Interviewer: This site on an acetyltransferase from Enterobacterales mixes aromatic and aliphatic side chains with acidic and basic ones. A binder has to cover the greasy surface without burying charges that have no partner. What does that ask of a 90-residue minibinder?

The target is: MMKTLTPLQLTSPRLVMQPIENEDWWLFQKLYQTPEVMRFIGDIDSPAQIRNRFEQRLGHWDRYADFWLCLVIRERQTGAAVGLTGFFPDWRPYQQGEVGFIISPEYQGKGFAVESLKAVLDFAFDTCGFHRLQANVLEGNFASRKVLEKCGFKLEGCLRDSYRIGEKWHNDWLLGILADDPRGELRVD

The starting binder is: QTLLEALREWARTNPAARRLRRRFRRQIMWGGYGSSSSSSSSSSSEDERRRRRLRNMARNLMADARESGEFTPEELEEIRRFLEDVLRRN

Predicted structure:
């Protein structure tokens, strides 16, 4: 008899990442209601809309899923939840996906985004077998672009007036990485 | 079949589908648009959960298409039929 799955868990030197669960609602709501976090992501939705978005990320995930693998990033030493990371799988026909990440403001500047994203890339490419991952970053979000570039993503274009926050149109930077691209050196701080 | 897979196939031959797919990809991003409706079911099978997600995504996409001003009435009807067909197949 084939054993059922071990709970999904990604690890890195300082971090443990596990799929978001219902008891993580407090973190999800806090991040999606924080203006500093949402500045480059989108409008702040109502609590009911944020709850709906949260619930769509729950459930058993595999590479064929139609929802985000949304991982809560926890610091090993303290157990503190420092952010969210993961990717949206688009398995057929070309095994592609899109990454996303949010680090709580109080934990930024410690290399956690780079460290966690590298673990996500290793999982998506080496365990799941994806061929390519992409990211969309609002133009001007240099911090996120640097994280992506440190993980081996390459800028592929600028999509003009591709997203609106409030009443203002914004451009997106499109970045991509292929399975065989170098992923950069894992940082251990 | 996921909605993104179905849209990709339809977009091969239909310009409105290409615009719709672009809008859908924006909806599924981290900060994408949310529906005002909520789901509170705690004991659904994975199939029921999958179908509920699909219905919610289709509903949000149809509403977004109507509100965008990017589609003619004829195109909106094509989109409606497409989404109904996707829901029927899943």

Designer: We can take it one substitution at a time, comparing each mutant with the current lead. All structures and outcomes here are computed, with no experimental confirmation.

Interviewer: What does M to R at position 29 do, in the binder loop after helix 2?

Designer: The mutant is predicted to bind far better and becomes the current lead. Methionine rests against target N136, whereas arginine lies against target Y163 and forms a salt bridge with D172. Its long, positively tipped chain seems well suited to an aromatic ring beside an acid.

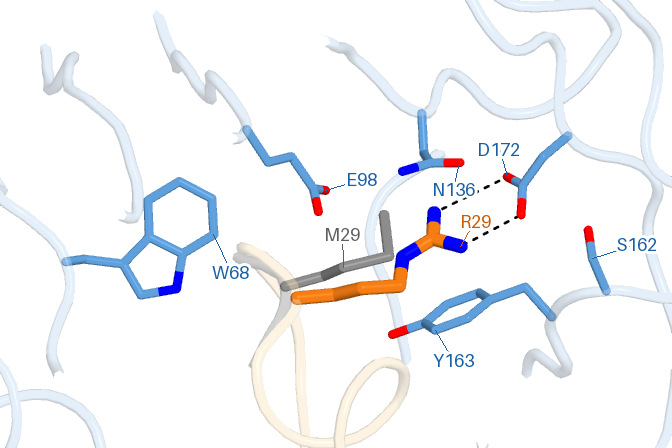
M to R at position 29, with the old side chain gray, the new one orange and target residues, including N136, Y163 and D172, blue. Each close-up shows one of several predicted models, with close polar atoms joined by dashes; the text counts only contacts that most of the models share.

Interviewer: And I to M at position 28, in helix 2?

Designer: It is less likely to bind, by the model, so isoleucine stays. Both residues touch target F88 and hydrogen-bond through their backbone to target W68. The contacts don't explain the loss, though methionine's flexibility may carry a cost.

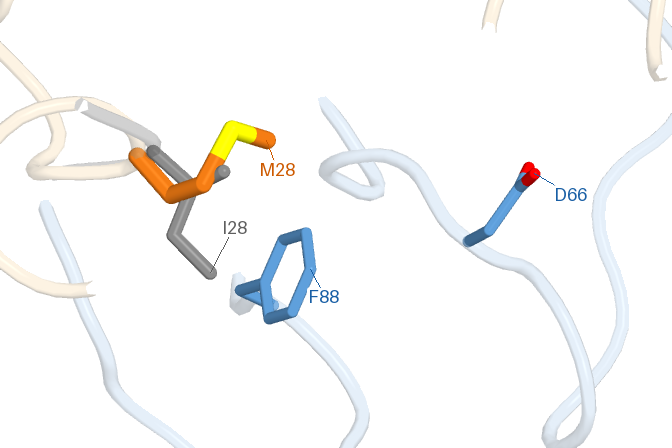
I to M at position 28, with target D66 and F88.

Interviewer: What about R to N at position 29?

Designer: That is predicted to bind far worse. The short, neutral asparagine loses the salt bridge to target D172 and only grazes target R57, W68, E98 and Y163. A new backbone hydrogen bond from binder G34 to target D45 evidently doesn't compensate.

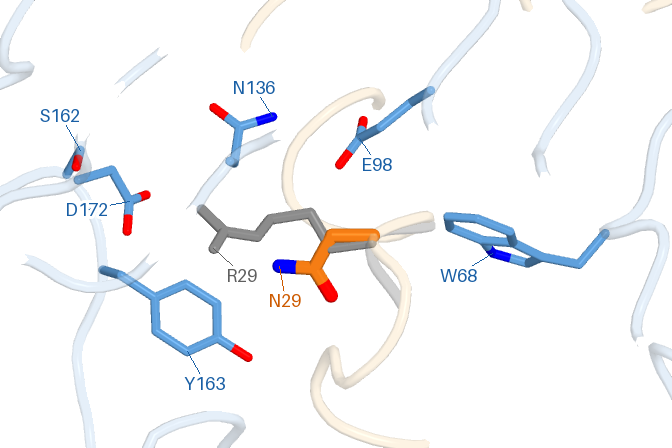
R to N at position 29, with target W68, E98, Y163 and D172.

Interviewer: In binder helix 3, what comes of R to F at position 53?

Designer: The model makes binding far less likely. Arginine pairs with target D66, leans on F67 and hydrogen-bonds to the backbone of L58. Phenylalanine can supply neither polar interaction, and its own placement is too uncertain to describe.

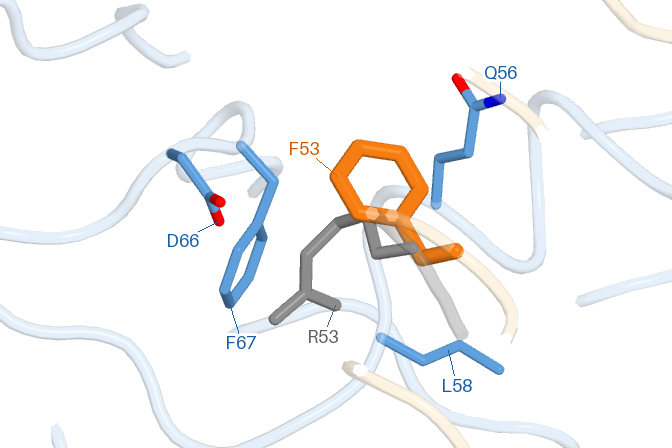
R to F at binder position 53, with target L58, D66 and F67.

Interviewer: And R to F at position 50, a turn away?

Designer: It is predicted to bind worse. Phenylalanine settles against target D66, which arginine only brushes, but binder M57 loses its contact with D66 and binder R53 loses its hydrogen bond to target L58. The ring may gain its place at its neighbours' expense.

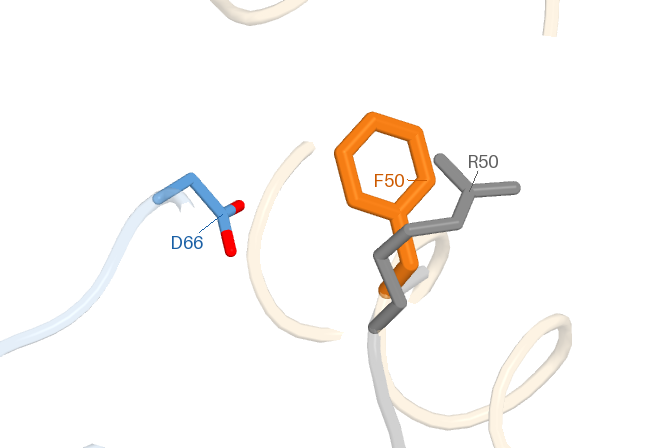
R to F at position 50, with target D66.

Interviewer: Further along that helix, what about M to Y at position 57?

Designer: This mutant is predicted to bind better and becomes the current lead, carrying R29 with it. Tyrosine keeps methionine's packing against target D66 and adds a hydrogen bond to that residue's backbone. Binder N56 also comes to rest on target Q56, and either gain could contribute.

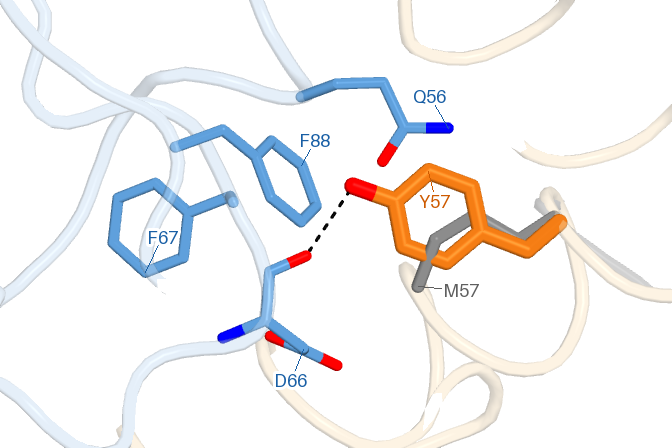
M to Y at position 57, with target Q56, D66 and F67.

Interviewer: What does S to V at position 41 do, in the serine-rich loop?

Designer: Predicted binding is about the same, so the substitution is not kept. Neither residue makes lasting contact with the target, and a new contact between binder S38 and target N52 brings no clear benefit.

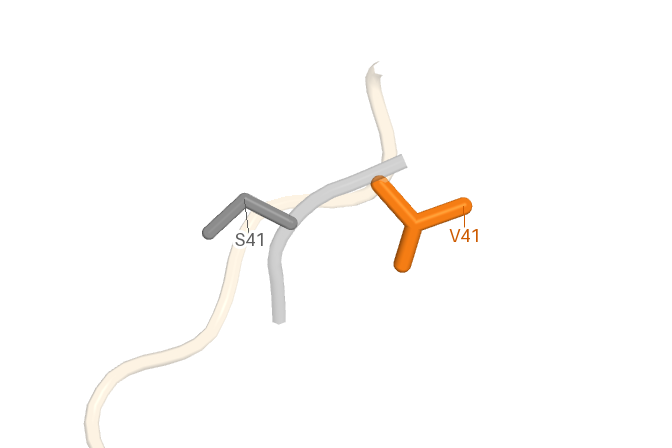
S to V at position 41, with no target residue close enough to draw.

Interviewer: How about R to Q at binder position 53?

Designer: By the model, it is far less likely to bind. Glutamine touches target Q56 and hydrogen-bonds to its backbone, but gives up target F67 and the D66 salt bridge. Binder R49 also leaves target L58, and binder N56 leaves Q56. Taken with phenylalanine, this suggests that the position needs arginine's charge and reach.

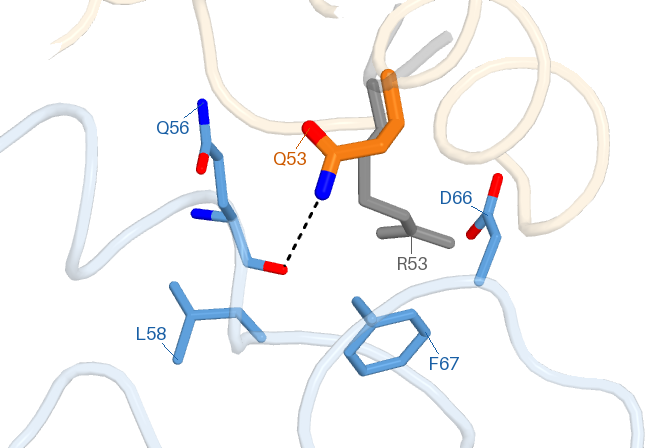
R to Q at binder position 53, with target Q56, D66 and F67.

Interviewer: And G to V at position 34, in the loop?

Designer: It is about as likely to bind, by the model, and glycine stays. Glycine skims target D45, Q49 and R53. Valine instead meets target N52, which also gains a hydrogen bond from the backbone of binder S35. These extra contacts appear to count for little.

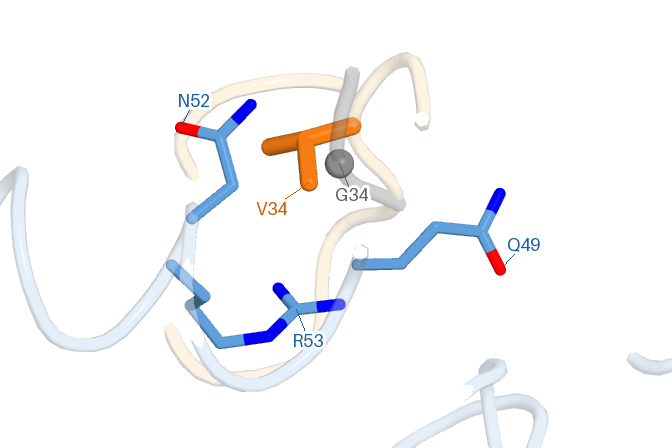
G to V at position 34, with target Q49, N52 and R53.

Interviewer: What happens with W to M at position 30, in the same loop?

Designer: The mutant is predicted to bind about as well, and the current lead keeps tryptophan. Its rings nestle among target R57, W68, C70, L84, T85, G100, F101 and I102. Methionine touches target I41, W68, G100 and I102, keeping the backbone hydrogen bond to Y32 but losing the one to R57. Binder R29 also picks up target N136. A flexible hydrophobic chain may be enough for this pocket.

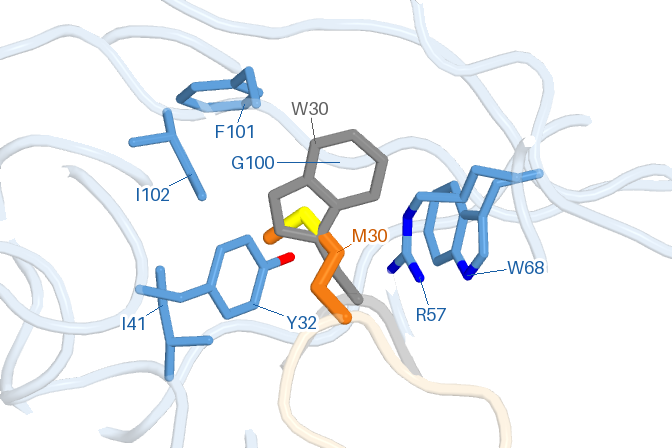
W to M at position 30, with target Y32, I41, W68 and I102.

Interviewer: And Y to Q at position 57?

Designer: That is predicted to bind worse. Glutamine retains the hydrogen bond to the backbone of target D66 but loses the packing, which suggests that the ring's broad surface matters.

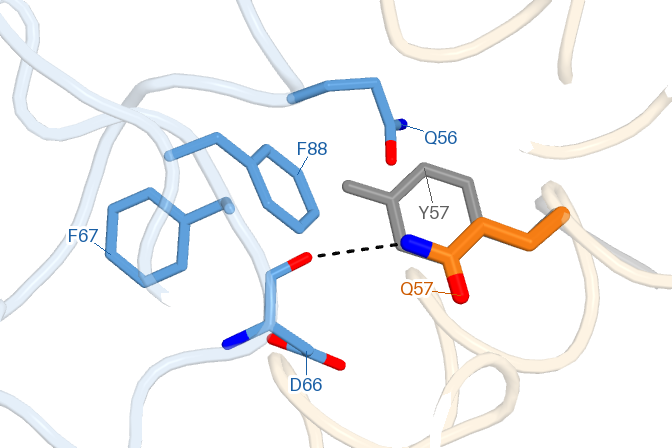
Y to Q at position 57, with target Q56, D66 and F67.

Interviewer: What about reversing a charge in helix 3, with R to E at position 49?

Designer: Predicted binding hardly changes, and arginine stays. It lies against target L58 and G59, while glutamate only grazes G59 and H60. Binder E46 also loses its hydrogen bond to the backbone of target H60, so this patch seems to contribute little.

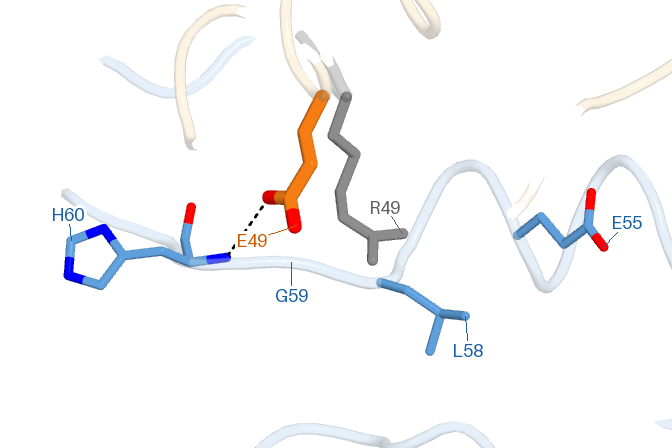
R to E at position 49, with target L58, G59 and H60.

Interviewer: How does Y to K at position 57 fare?

Designer: It is less likely to bind, by the model. Lysine keeps the hydrogen bond to the backbone of target D66 and even adds a salt bridge with it, but lacks tyrosine's packing. A complementary charge apparently cannot replace the ring here.

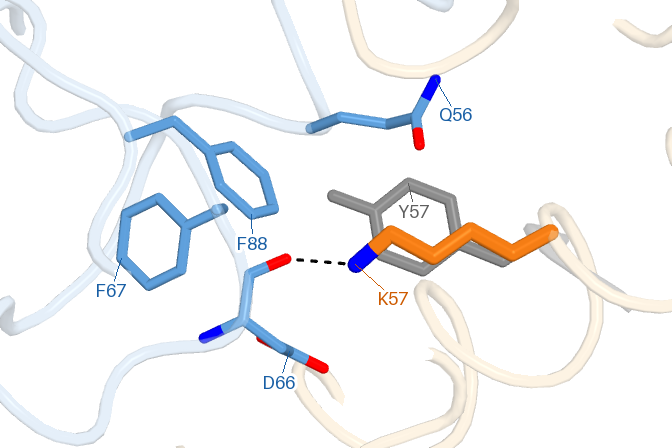
Y to K at position 57, with target Q56, D66 and F67.

Interviewer: And I to Y at position 28?

Designer: This one is predicted to bind far worse. The backbone hydrogen bond to target W68 survives, but the contact with target F88 goes. Binder N56 also loses target Q56, while binder S35 gains a backbone hydrogen bond to target N52. Given methionine's result too, the compact, branched isoleucine probably fits this spot better.

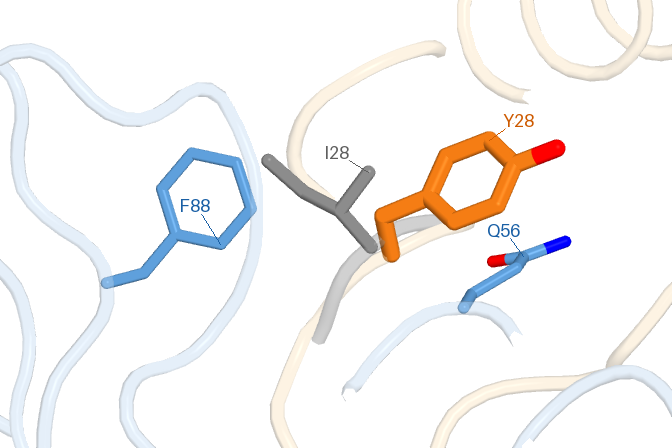
I to Y at position 28, with target Q56 and F88.

Interviewer: In helix 1, what does R to Y at position 8 do?

Designer: The model finds binding about equally likely, so arginine stays. Tyrosine keeps contact with target P93, but trades the D90 salt bridge and the hydrogen bond to the R92 backbone for packing and a hydrogen bond with target Y94. Binder R21 now pairs with D90, perhaps compensating, while binder N56 loses target Q56.

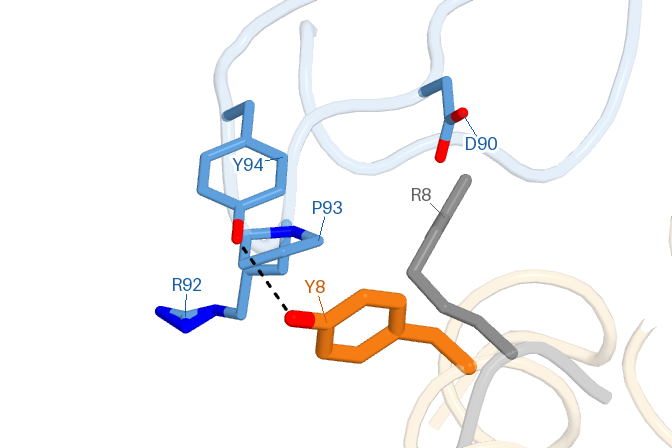
R to Y at position 8, with target D90, R92, P93 and Y94.

Interviewer: And S to A at position 36, in the loop?

Designer: It is predicted to bind much the same and is not kept. Neither residue holds on to the target, and binder N56 slips off target Q56 at no apparent cost.

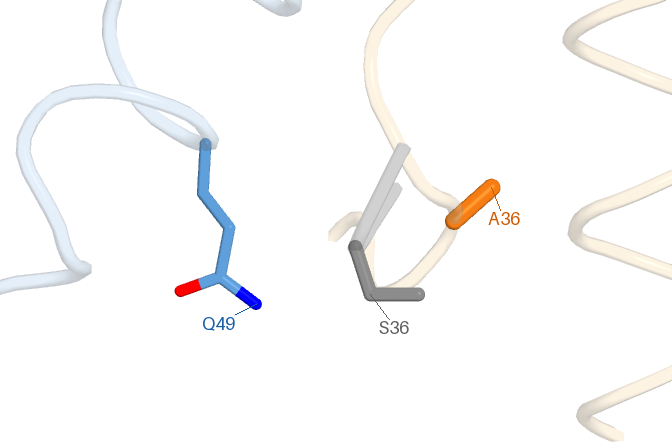
S to A at position 36, with target Q49.

Interviewer: What about R to M at position 29, with Y57 now present?

Designer: The mutant is predicted to bind worse. Methionine touches target N136 and keeps the contact with Y163, but cannot form the salt bridge to D172. That again points to arginine's charge.

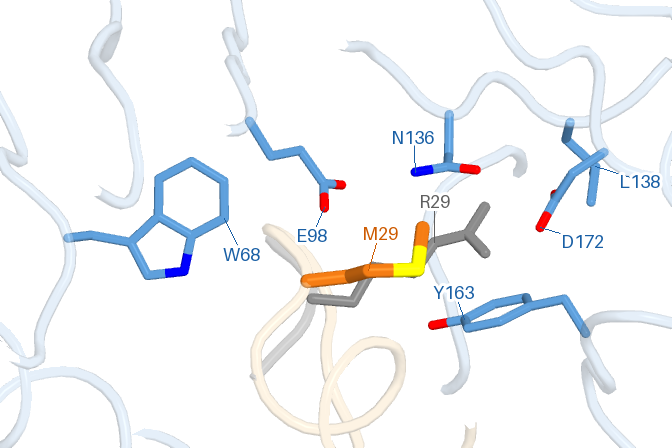
R to M at position 29, with target N136, Y163 and D172.

Interviewer: And R to K at position 26, in helix 2?

Designer: By the model, it is about as likely to bind, and arginine stays. Both side chains hydrogen-bond to the backbone of target S162, so either long donor seems to serve.

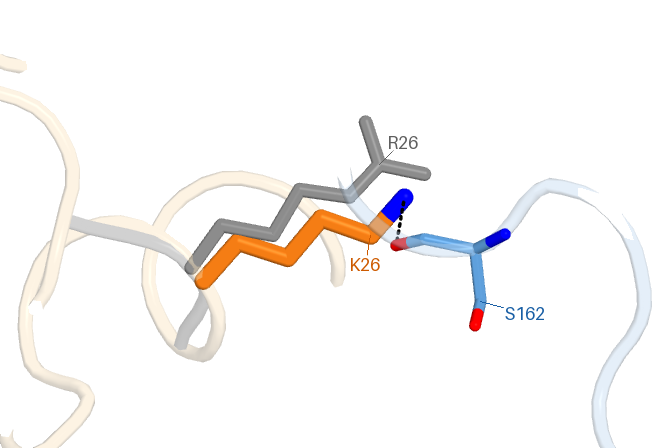
R to K at position 26, with target S162.

Interviewer: Which design comes out best overall?

Designer: The one with M to R at position 29 and M to Y at position 57. It is predicted to bind far better than the starting binder, with a confidently modelled interface.

Its sequence is: QTLLEALREWARTNPAARRLRRRFRRQIRWGGYGSSSSSSSSSSSEDERRRRRLRNYARNLMADARESGEFTPEELEEIRRFLEDVLRRN

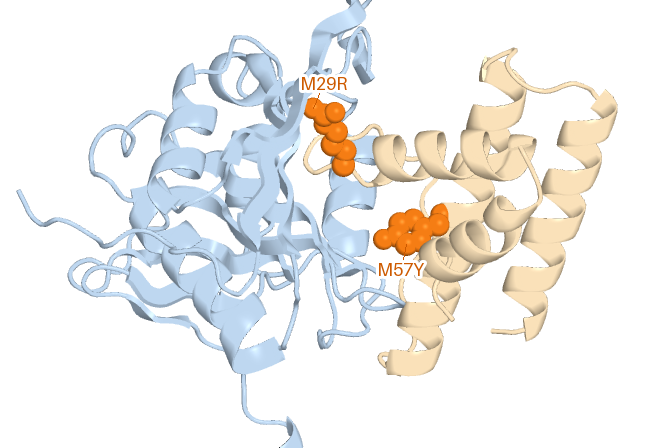
The final complex, with the target pale blue, the binder pale orange and the substituted side chains, R29 and Y57, as orange spheres.

Interviewer: So what does this target want from a binder?

Designer: The predictions favor arginines that reach an acid while lying against an aromatic ring: binder R29 with target D172 and Y163, and binder R53 with target D66 and F67. They also favor a compact, branched isoleucine at position 28 against target F88, and a tyrosine at 57 that both covers and hydrogen-bonds to target D66. Position 30 occupies a largely hydrophobic pocket, where tryptophan and methionine do about equally well.

The substitutions at binder positions 8, 26, 34, 36, 41 and 49 make little predicted difference. The ones to avoid, by the model, are neutral replacements at 29 or 53, methionine or tyrosine at 28, phenylalanine at 50, and flexible polar chains at 57 that keep the hydrogen bond but give up the packing.